Student: The target is the tRNA threonylcarbamoyladenosine biosynthesis protein TsaE from Natranaerobius.

Target sequence: MIVKTTSTDHTMKIGERLARKLKQGDILLLTGDLGAGKTTFTKGIAKGLAITDHVTSPSFTIMSQYPGEKVYLYHFDLYRIEDSEEFLELGLTDFLYGNGVSVVEWSEKLEEYPDEYLSIDIKLDPEDAESRLINFTPQGSHFKEILEKLSQEVF

Starting minibinder sequence: MTRRERLRARAARFLARLARIARRRGSSFYSQFRFRRRDGRLYPPLRYRIDPDGTIREFDPDDPELR

Here is the predicted structure of the unmutated complex.
Amino acid sequence: MIVKTTSTDHTMKIGERLARKLKQGDILLLTGDLGAGKTTFTKGIAKGLAITDHVTSPSFTIMSQYPGEKVYLYHFDLYRIEDSEEFLELGLTDFLYGNGVSVVEWSEKLEEYPDEYLSIDIKLDPEDAESRLINFTPQGSHFKEILEKLSQEVF
Amino acid sequence: MTRRERLRARAARFLARLARIARRRGSSFYSQFRFRRRDGRLYPPLRYRIDPDGTIREFDPDDPELR
Repeated sequence: MIVKTTSTDHTMKIGERLARKLKQGDILLLTGDLGAGKTTFTKGIAKGLAITDHVTSPSFTIMSQYPGEKVYLYHFDLYRIEDSEEFLELGLTDFLYGNGVSVVEWSEKLEEYPDEYLSIDIKLDPEDAESRLINFTPQGSHFKEILEKLSQEVF
Repeated sequence: MTRRERLRARAARFLARLARIARRRGSSFYSQFRFRRRDGRLYPPLRYRIDPDGTIREFDPDDPELR
């Protein structure tokens, strides 16, 4: 499913609407160009989970844990992870299969993928600098159902 | 072990692993954790800097000397 957004606020709103459909154990895998809006989308996710913290971090922040109204949000940024030894050493499974919602930026660095996840690719629209193309690719029936519900709202 | 103690122990294990990576690379990293109280209110956030020597220290992001 592809969604076009026309502003930062629009990108954040899509994240918020998606987050309201998530449950404990859900894993979101984010990819996209530098500056495409991954952090903006993640702020939308946090808002939809009723997180009151500022979703900001110094450079090189690998992991942030935020308490939402019903679930924790685990936000990972794997940009600084350089090889498979470092990835395996981190032991992300302690969080991914835990009791929260996980958002993984730079998820192409994962060595092993979960059985069910939602892949979210955010790209700049070359025709319009304010626009983004968000491509949702579900893995598993749970996320297929979530996307069906989301498609009924975003249009 | 209580749910809160398990979550804090998980955070401690993650920080220890990250410290090992930091020592190997001679690099700094950051991580942060916030926990919910039993009554639903939030504990203050715990923000960590992992130094290039693997030292784990709490930091204040609003401290001008740390920016």

Tutor: All structures here are modeled, and the binding effects estimated from them have not been tested experimentally.

Student: The first candidate is p.Gln32Ile. The binder's Gln32, on a strand, hydrogen-bonds to target Ser57, Ser64 and Tyr66. What happens?

Tutor: Predicted affinity decreases sharply. Isoleucine keeps the backbone pairing with target Met63 and Gln65 and touches Thr61, but its side chain cannot hydrogen-bond, which probably suits these polar neighbors poorly.

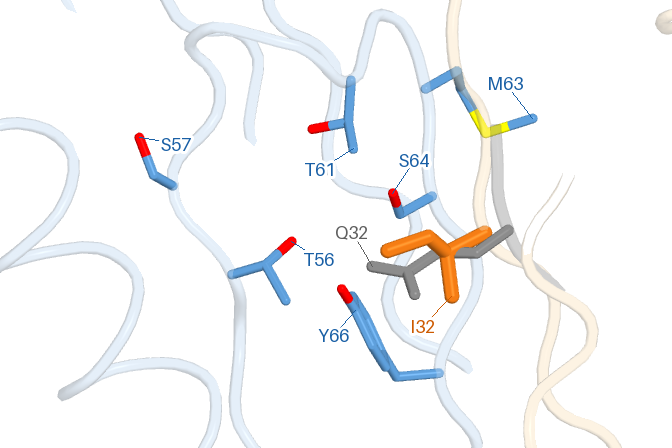
The p.Gln32Ile site with target Ser57, Thr61, Ser64 and Tyr66, showing the old side chain in gray, the new in orange and target residues in blue. The close-ups each come from a single predicted structure, whose polar contacts are dashed; the text follows the consensus of the predictions, so the two can differ.

Student: What about p.Arg17Leu? This helix arginine contacts target Glu89 and Leu90 and forms a salt bridge with Asp94.

Tutor: The predicted effect is negative. Leucine still touches Leu90 but loses the salt bridge and a hydrogen bond to Leu90's backbone. This acidic patch seems to prefer a positive partner.

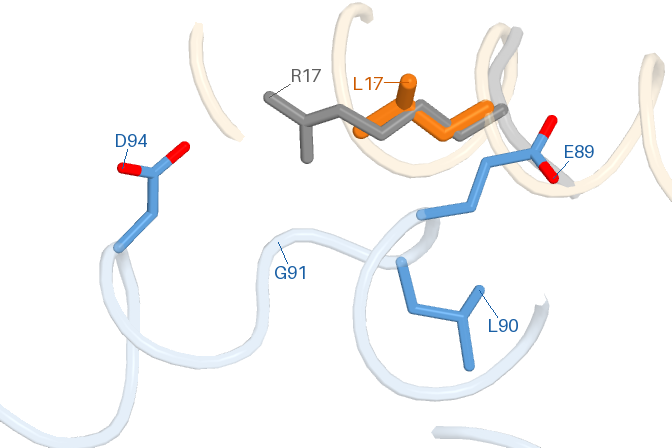
Replacement p.Arg17Leu beside target Glu89, Leu90 and Asp94.

Student: In p.Arg34Trp, the original strand residue bridges to target Asp53, leans on Pro67 and bonds through its backbone to Gln65.

Tutor: Predicted affinity decreases. Tryptophan keeps the backbone bonds and lies against target Asp53, Gln65, Tyr66 and Pro67, without the salt bridge. Binder Ser31 and Phe33 also lose contacts, so the bulky ring may disturb how the strand sits.

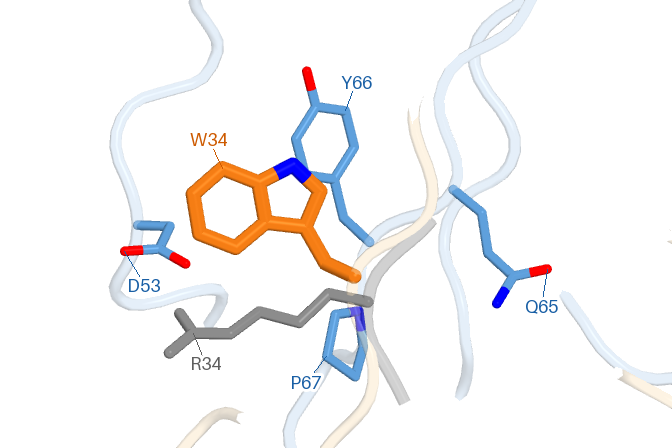
Replacement p.Arg34Trp with target Asp53, Gln65, Tyr66 and Pro67.

Student: Next door, binder Phe33 rests against target Met63, Gln65 and Phe95. How does p.Phe33His fare?

Tutor: Its predicted effect is strongly negative. Histidine hydrogen-bonds to Gln65 but no longer reaches Met63 or Phe95. A polar bond is apparently a poor exchange for covering those hydrophobic side chains.

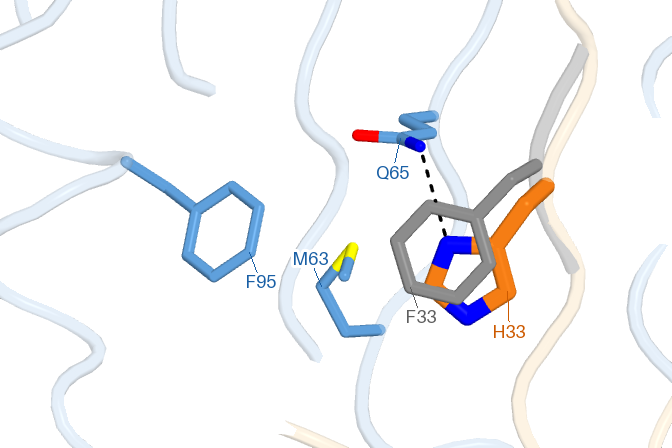
Replacement p.Phe33His near target Met63, Gln65 and Phe95.

Student: And p.Ser31Val, where the binder's serine hydrogen-bonds to the backbone of target Met63?

Tutor: Predicted affinity falls. Valine touches Met63 but has no hydroxyl to bond with it, and binder Gln32 loses its bonds to target Ser57 and Ser64. The serine may help align the strand.

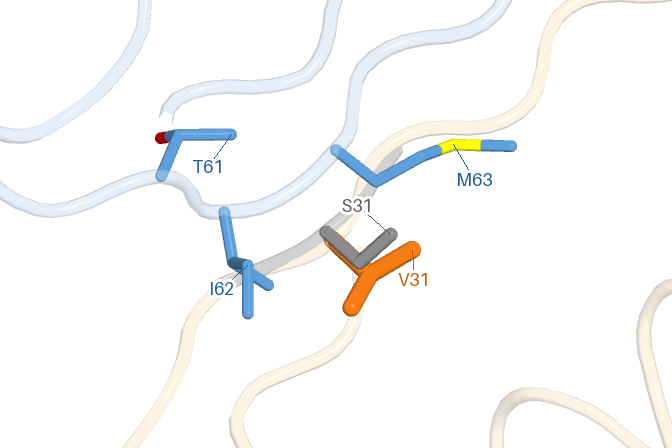
Replacement p.Ser31Val alongside target Thr61, Ile62 and Met63.

Student: Back on the helix, Phe14 nestles among target Met63, Leu90 and Phe95. What does p.Phe14Asp do?

Tutor: The predicted effect is strongly negative, and the binder's placement becomes too uncertain to describe contacts. Putting a charge into a hydrophobic pocket, near the acidic target Asp94, is likely costly.

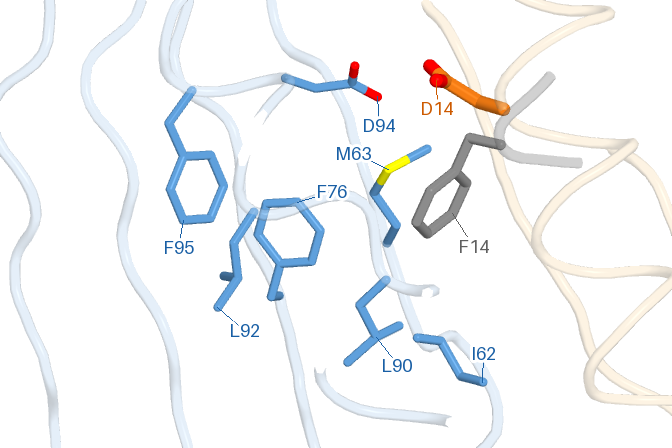
Replacement p.Phe14Asp with target residues including Met63, Leu90, Asp94 and Phe95.

Student: Binder Ser28, in a loop, only grazes target Phe60. What follows from p.Ser28His?

Tutor: Predicted affinity increases, and this candidate becomes the parent. Histidine settles against Phe60, although binder Phe59 loses touch with target Pro58. The ring probably covers aromatic surface that serine is too short to reach.

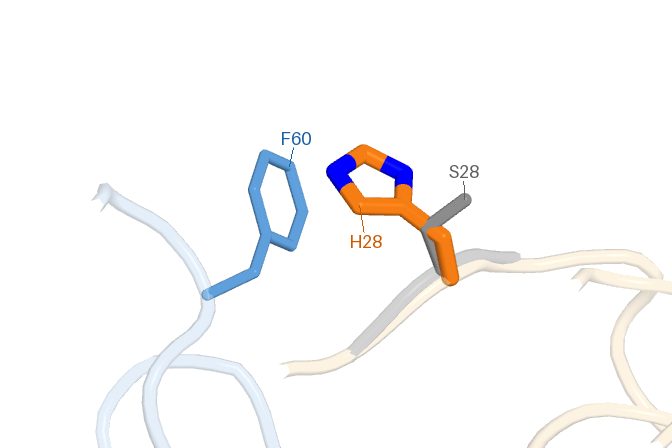
Replacement p.Ser28His next to target Phe60.

Student: With His28 in place, consider p.Arg10Met. The helix arginine lies along target Tyr74, Asp94 and Phe95, hydrogen-bonding to Tyr74 and the Asp94 backbone.

Tutor: Predicted affinity is essentially unchanged, so the parent stays. Methionine gives up those bonds but still lies against Asp94 and Phe95. A long side chain may matter more here than charge.

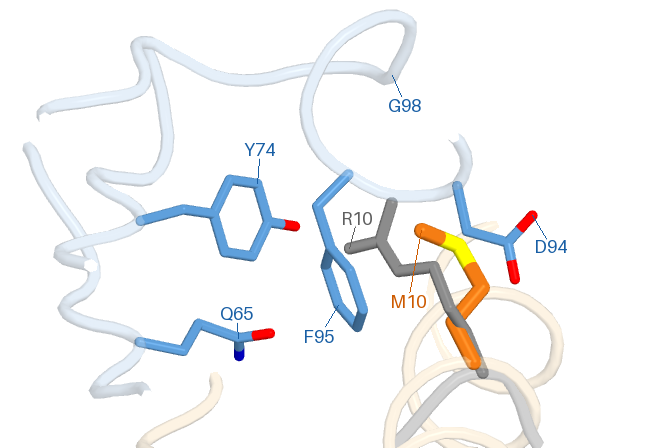
Replacement p.Arg10Met among target Tyr74, Asp94 and Phe95.

Student: How about p.Ser31Ala, at the serine that bonds to target Met63's backbone?

Tutor: The predicted effect is negative. Alanine makes only faint contact with target Thr61 and Met63. Since both a larger and a smaller nonpolar residue do worse than serine, the missing hydroxyl is the likeliest cause.

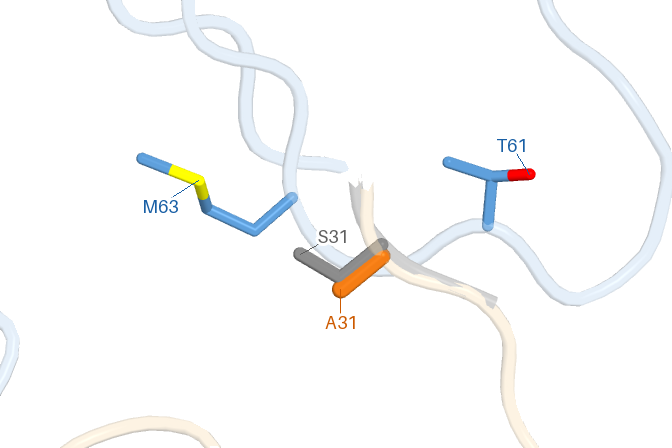
Replacement p.Ser31Ala beside target Thr61 and Met63.

Student: Binder Ile21 faces target Glu86, Glu89 and Leu90 from the helix. What comes of p.Ile21Phe?

Tutor: The predicted effect is positive, making this the new parent, with both His28 and Phe21. Phenylalanine keeps those neighbors and reaches target Ile81, plausibly filling the space better. Nearby, binder Arg24 gains a salt bridge to target Glu86, while binder Arg20 loses its bridge to Glu89.

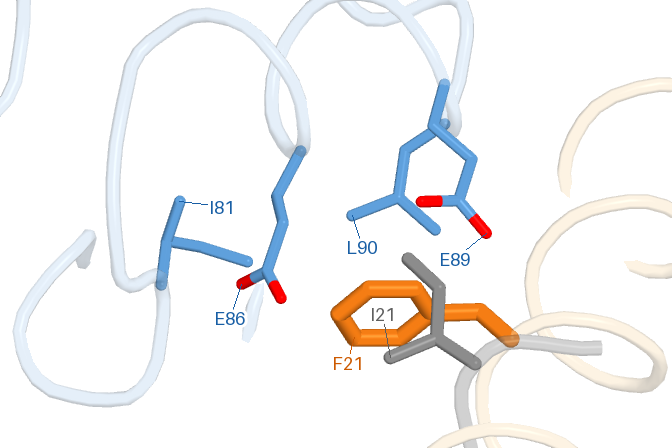
Replacement p.Ile21Phe with target Ile81, Glu86, Glu89 and Leu90.

Student: Now p.Tyr30Lys. The binder's tyrosine touches target Phe60 and Thr61, and its backbone pairs with Phe60 and Ile62.

Tutor: The predicted effect is neutral, and Tyr30 stays. Lysine loses side-chain contact with Phe60 but keeps Thr61 and the backbone pairing, suggesting that this position works mainly through its backbone.

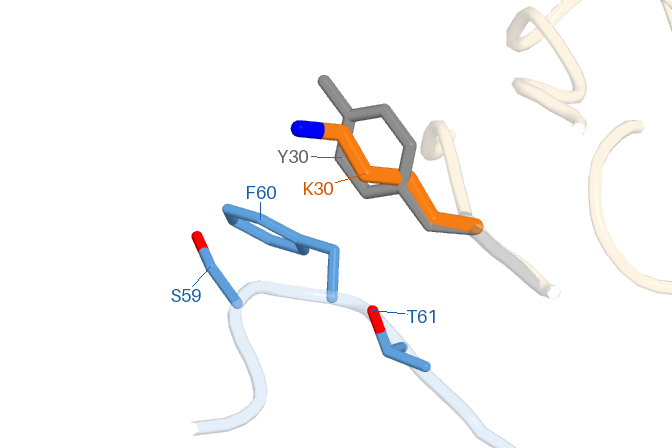
Replacement p.Tyr30Lys near target Ser59, Phe60 and Thr61.

Student: What of p.Leu42Ile, in a binder loop that rests on target Pro67?

Tutor: Predicted affinity decreases. Isoleucine still touches Pro67, so that contact doesn't explain it. Binder Phe35 loses contact with target Gln65, hinting that branching nearer the backbone shifts the loop.

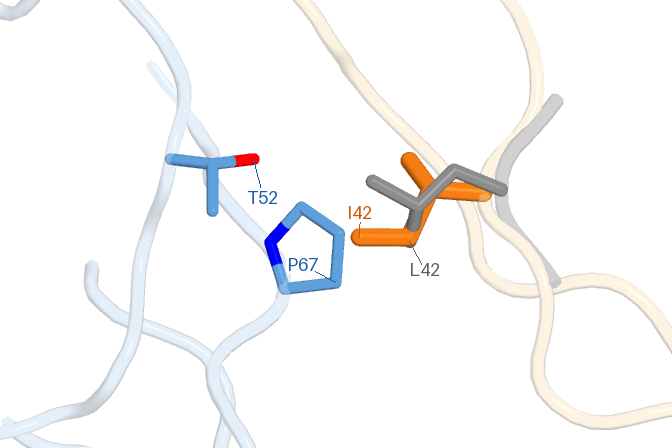
Replacement p.Leu42Ile with target Thr52 and Pro67.

Student: Binder Arg34 has its salt bridge to target Asp53 in this parent too. What happens with p.Arg34Gln?

Tutor: Predicted affinity holds about level, and the parent is retained. Glutamine drops the bridge but keeps the backbone bonds to target Gln65 and the contact with Pro67. The bridge thus looks dispensable, and tryptophan's penalty more likely reflects its bulk.

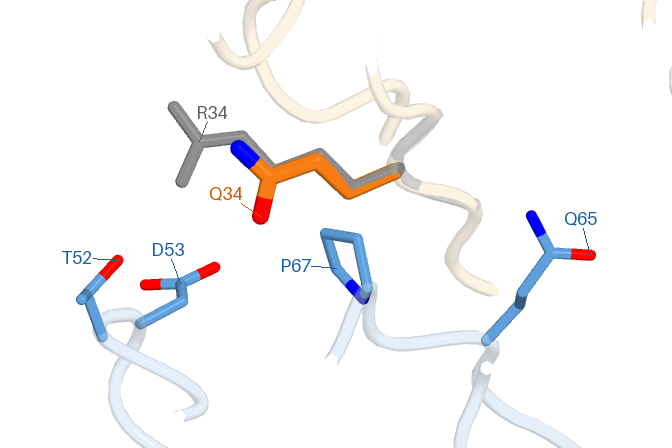
Replacement p.Arg34Gln beside target Asp53, Gln65 and Pro67.

Student: In p.Arg36Lys, the original loop residue bonds to target Gly68's backbone and, through its own backbone, to Tyr72.

Tutor: There is no appreciable predicted effect, so Arg36 remains. Lysine keeps both interactions, touches target Pro67 and adds a bond to Glu69's backbone. Either long, basic side chain seems to suit this target loop.

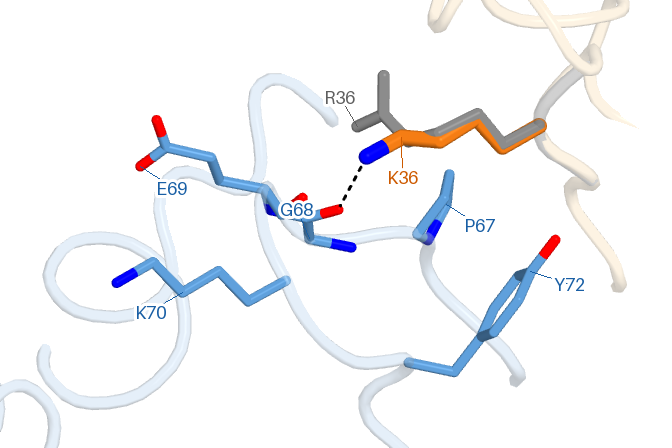
Replacement p.Arg36Lys with target Pro67, Gly68, Glu69 and Tyr72.

Student: Binder Phe35, just past the strand, lies against target Gln65. How does p.Phe35Val turn out?

Tutor: Predicted affinity drops steeply. Valine merely brushes target Gln65, Pro67 and Tyr72. On the binder helix, Leu7 also loses target Tyr72 and Arg10 loses Asp94, so the ring may brace the helix against the target.

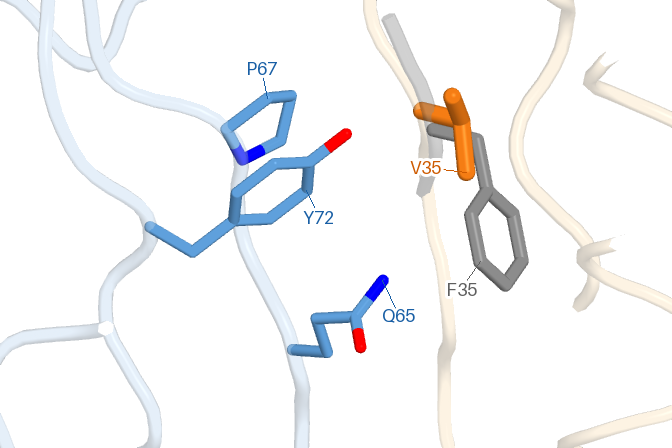
Replacement p.Phe35Val near target Gln65, Pro67 and Tyr72.

Student: And p.Arg67Gln? The binder's C-terminal arginine has no consistent contact with the target.

Tutor: Predicted affinity stays about the same, as expected when glutamine makes no lasting contact either. The replacement is not carried forward.

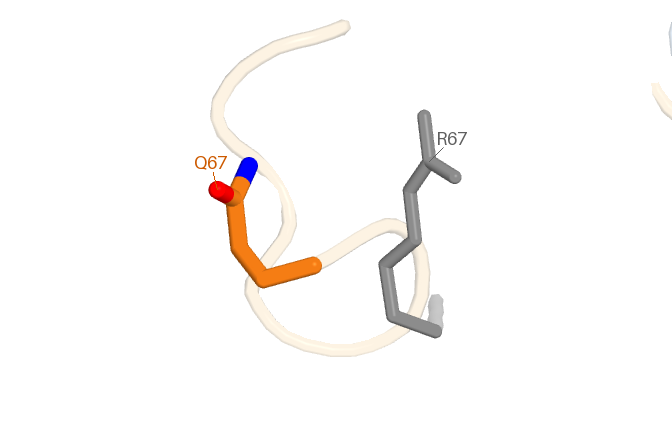
Replacement p.Arg67Gln, with the old binder overlaid on the new pose and no target residue near enough to draw.

Student: In this parent, binder Phe14 contacts target Met63, Leu92 and Phe95. What does p.Phe14Trp do?

Tutor: The predicted effect is strongly negative. Tryptophan keeps those contacts and adds target Leu90, but binder Tyr30 loses its backbone bond to target Ile62. The larger ring may pry the strands apart. Taken with the aspartate result, this suggests a pocket selective for both size and hydrophobicity.

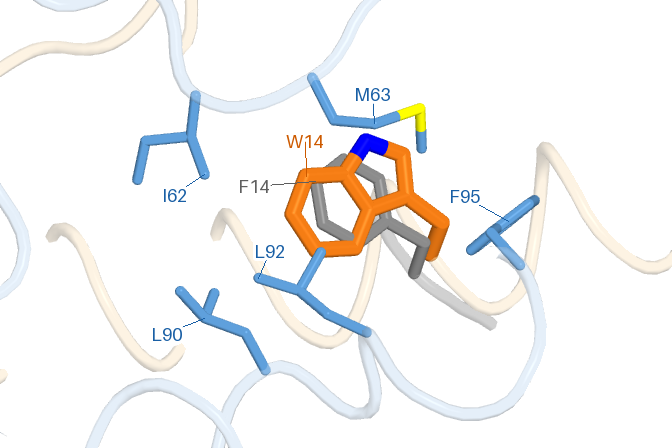
Replacement p.Phe14Trp among target Ile62, Met63, Leu90, Leu92 and Phe95.

Student: What about p.Phe33Ser, at the ring that covers target Met63, Gln65 and Phe95?

Tutor: Predicted affinity goes down. Like histidine, serine hydrogen-bonds to Gln65 and abandons Met63 and Phe95, again pointing to lost hydrophobic contact. Backbone bonds from binder Tyr30 and Arg34 are lost too.

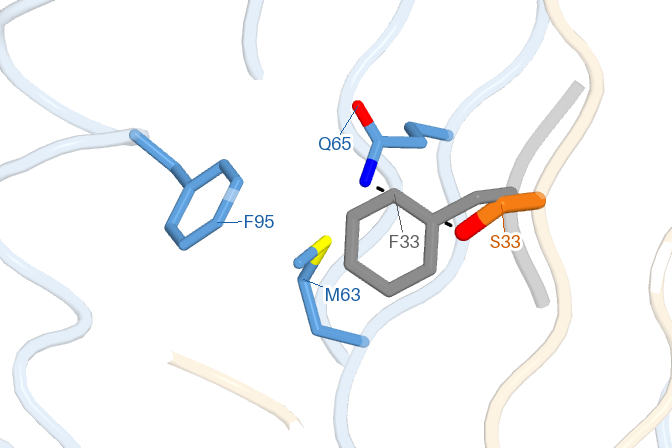
Replacement p.Phe33Ser with target Met63, Gln65 and Phe95.

Student: And p.Phe33Tyr, at the same binder position facing those target residues?

Tutor: The predicted effect is negative. Tyrosine keeps the contacts with Met63, Gln65 and Phe95, so they don't explain the decrease. Perhaps its hydroxyl is unwelcome there, since every replacement tried at this position adds polarity.

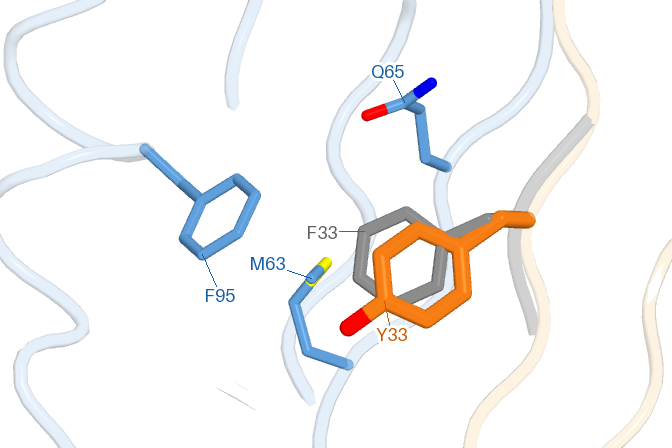
Replacement p.Phe33Tyr beside target Met63, Gln65 and Phe95.

Student: Which design is best overall?

Tutor: The one carrying p.Ser28His and p.Ile21Phe. Its predicted affinity is much higher than the starting design's, and its interface is modeled with confidence.

Final sequence: MTRRERLRARAARFLARLARFARRRGSHFYSQFRFRRRDGRLYPPLRYRIDPDGTIREFDPDDPELR

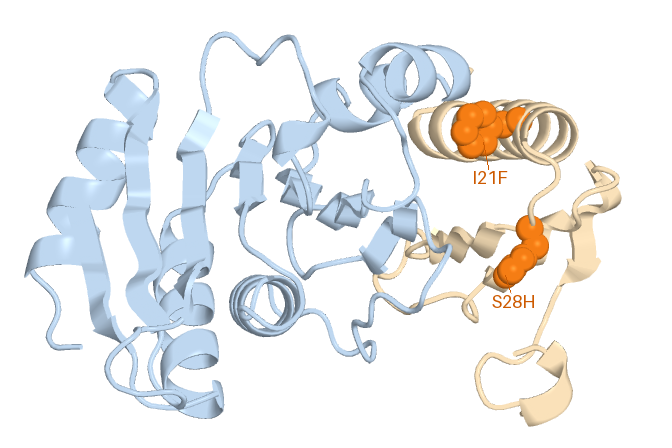
The whole final complex, with the target in pale blue, the binder in pale orange and side chains that differ from the start as orange spheres.

Student: What does this target want from a binder?

Tutor: The predictions favor a strand paired along target residues 60 to 65, beside a helix covering the hydrophobic patch around Met63, Leu90, Leu92 and Phe95. Phenylalanine is preferred at binder positions 14 and 33, which face that patch, and at 35, which seems to support the arrangement. Rings also help at the edges, with binder Phe21 reaching target Ile81 and His28 meeting target Phe60.

Among the binder's polar residues, they favor Ser31 for its bond to target Met63's backbone and Arg17 opposite target Asp94. Gln32 is preferred over isoleucine, although its side-chain bonds do not persist in the final model. Binder positions 10, 30, 34, 36 and 67 each tolerate a replacement of broadly similar length.

The predictions argue against charge or extra bulk at binder position 14, polarity at 33, a small residue at 35, tryptophan at 34, isoleucine at 42, and nonpolar residues at 17, 31 and 32. Added contacts appear to help only when the strand pairing and the hydrophobic fit survive.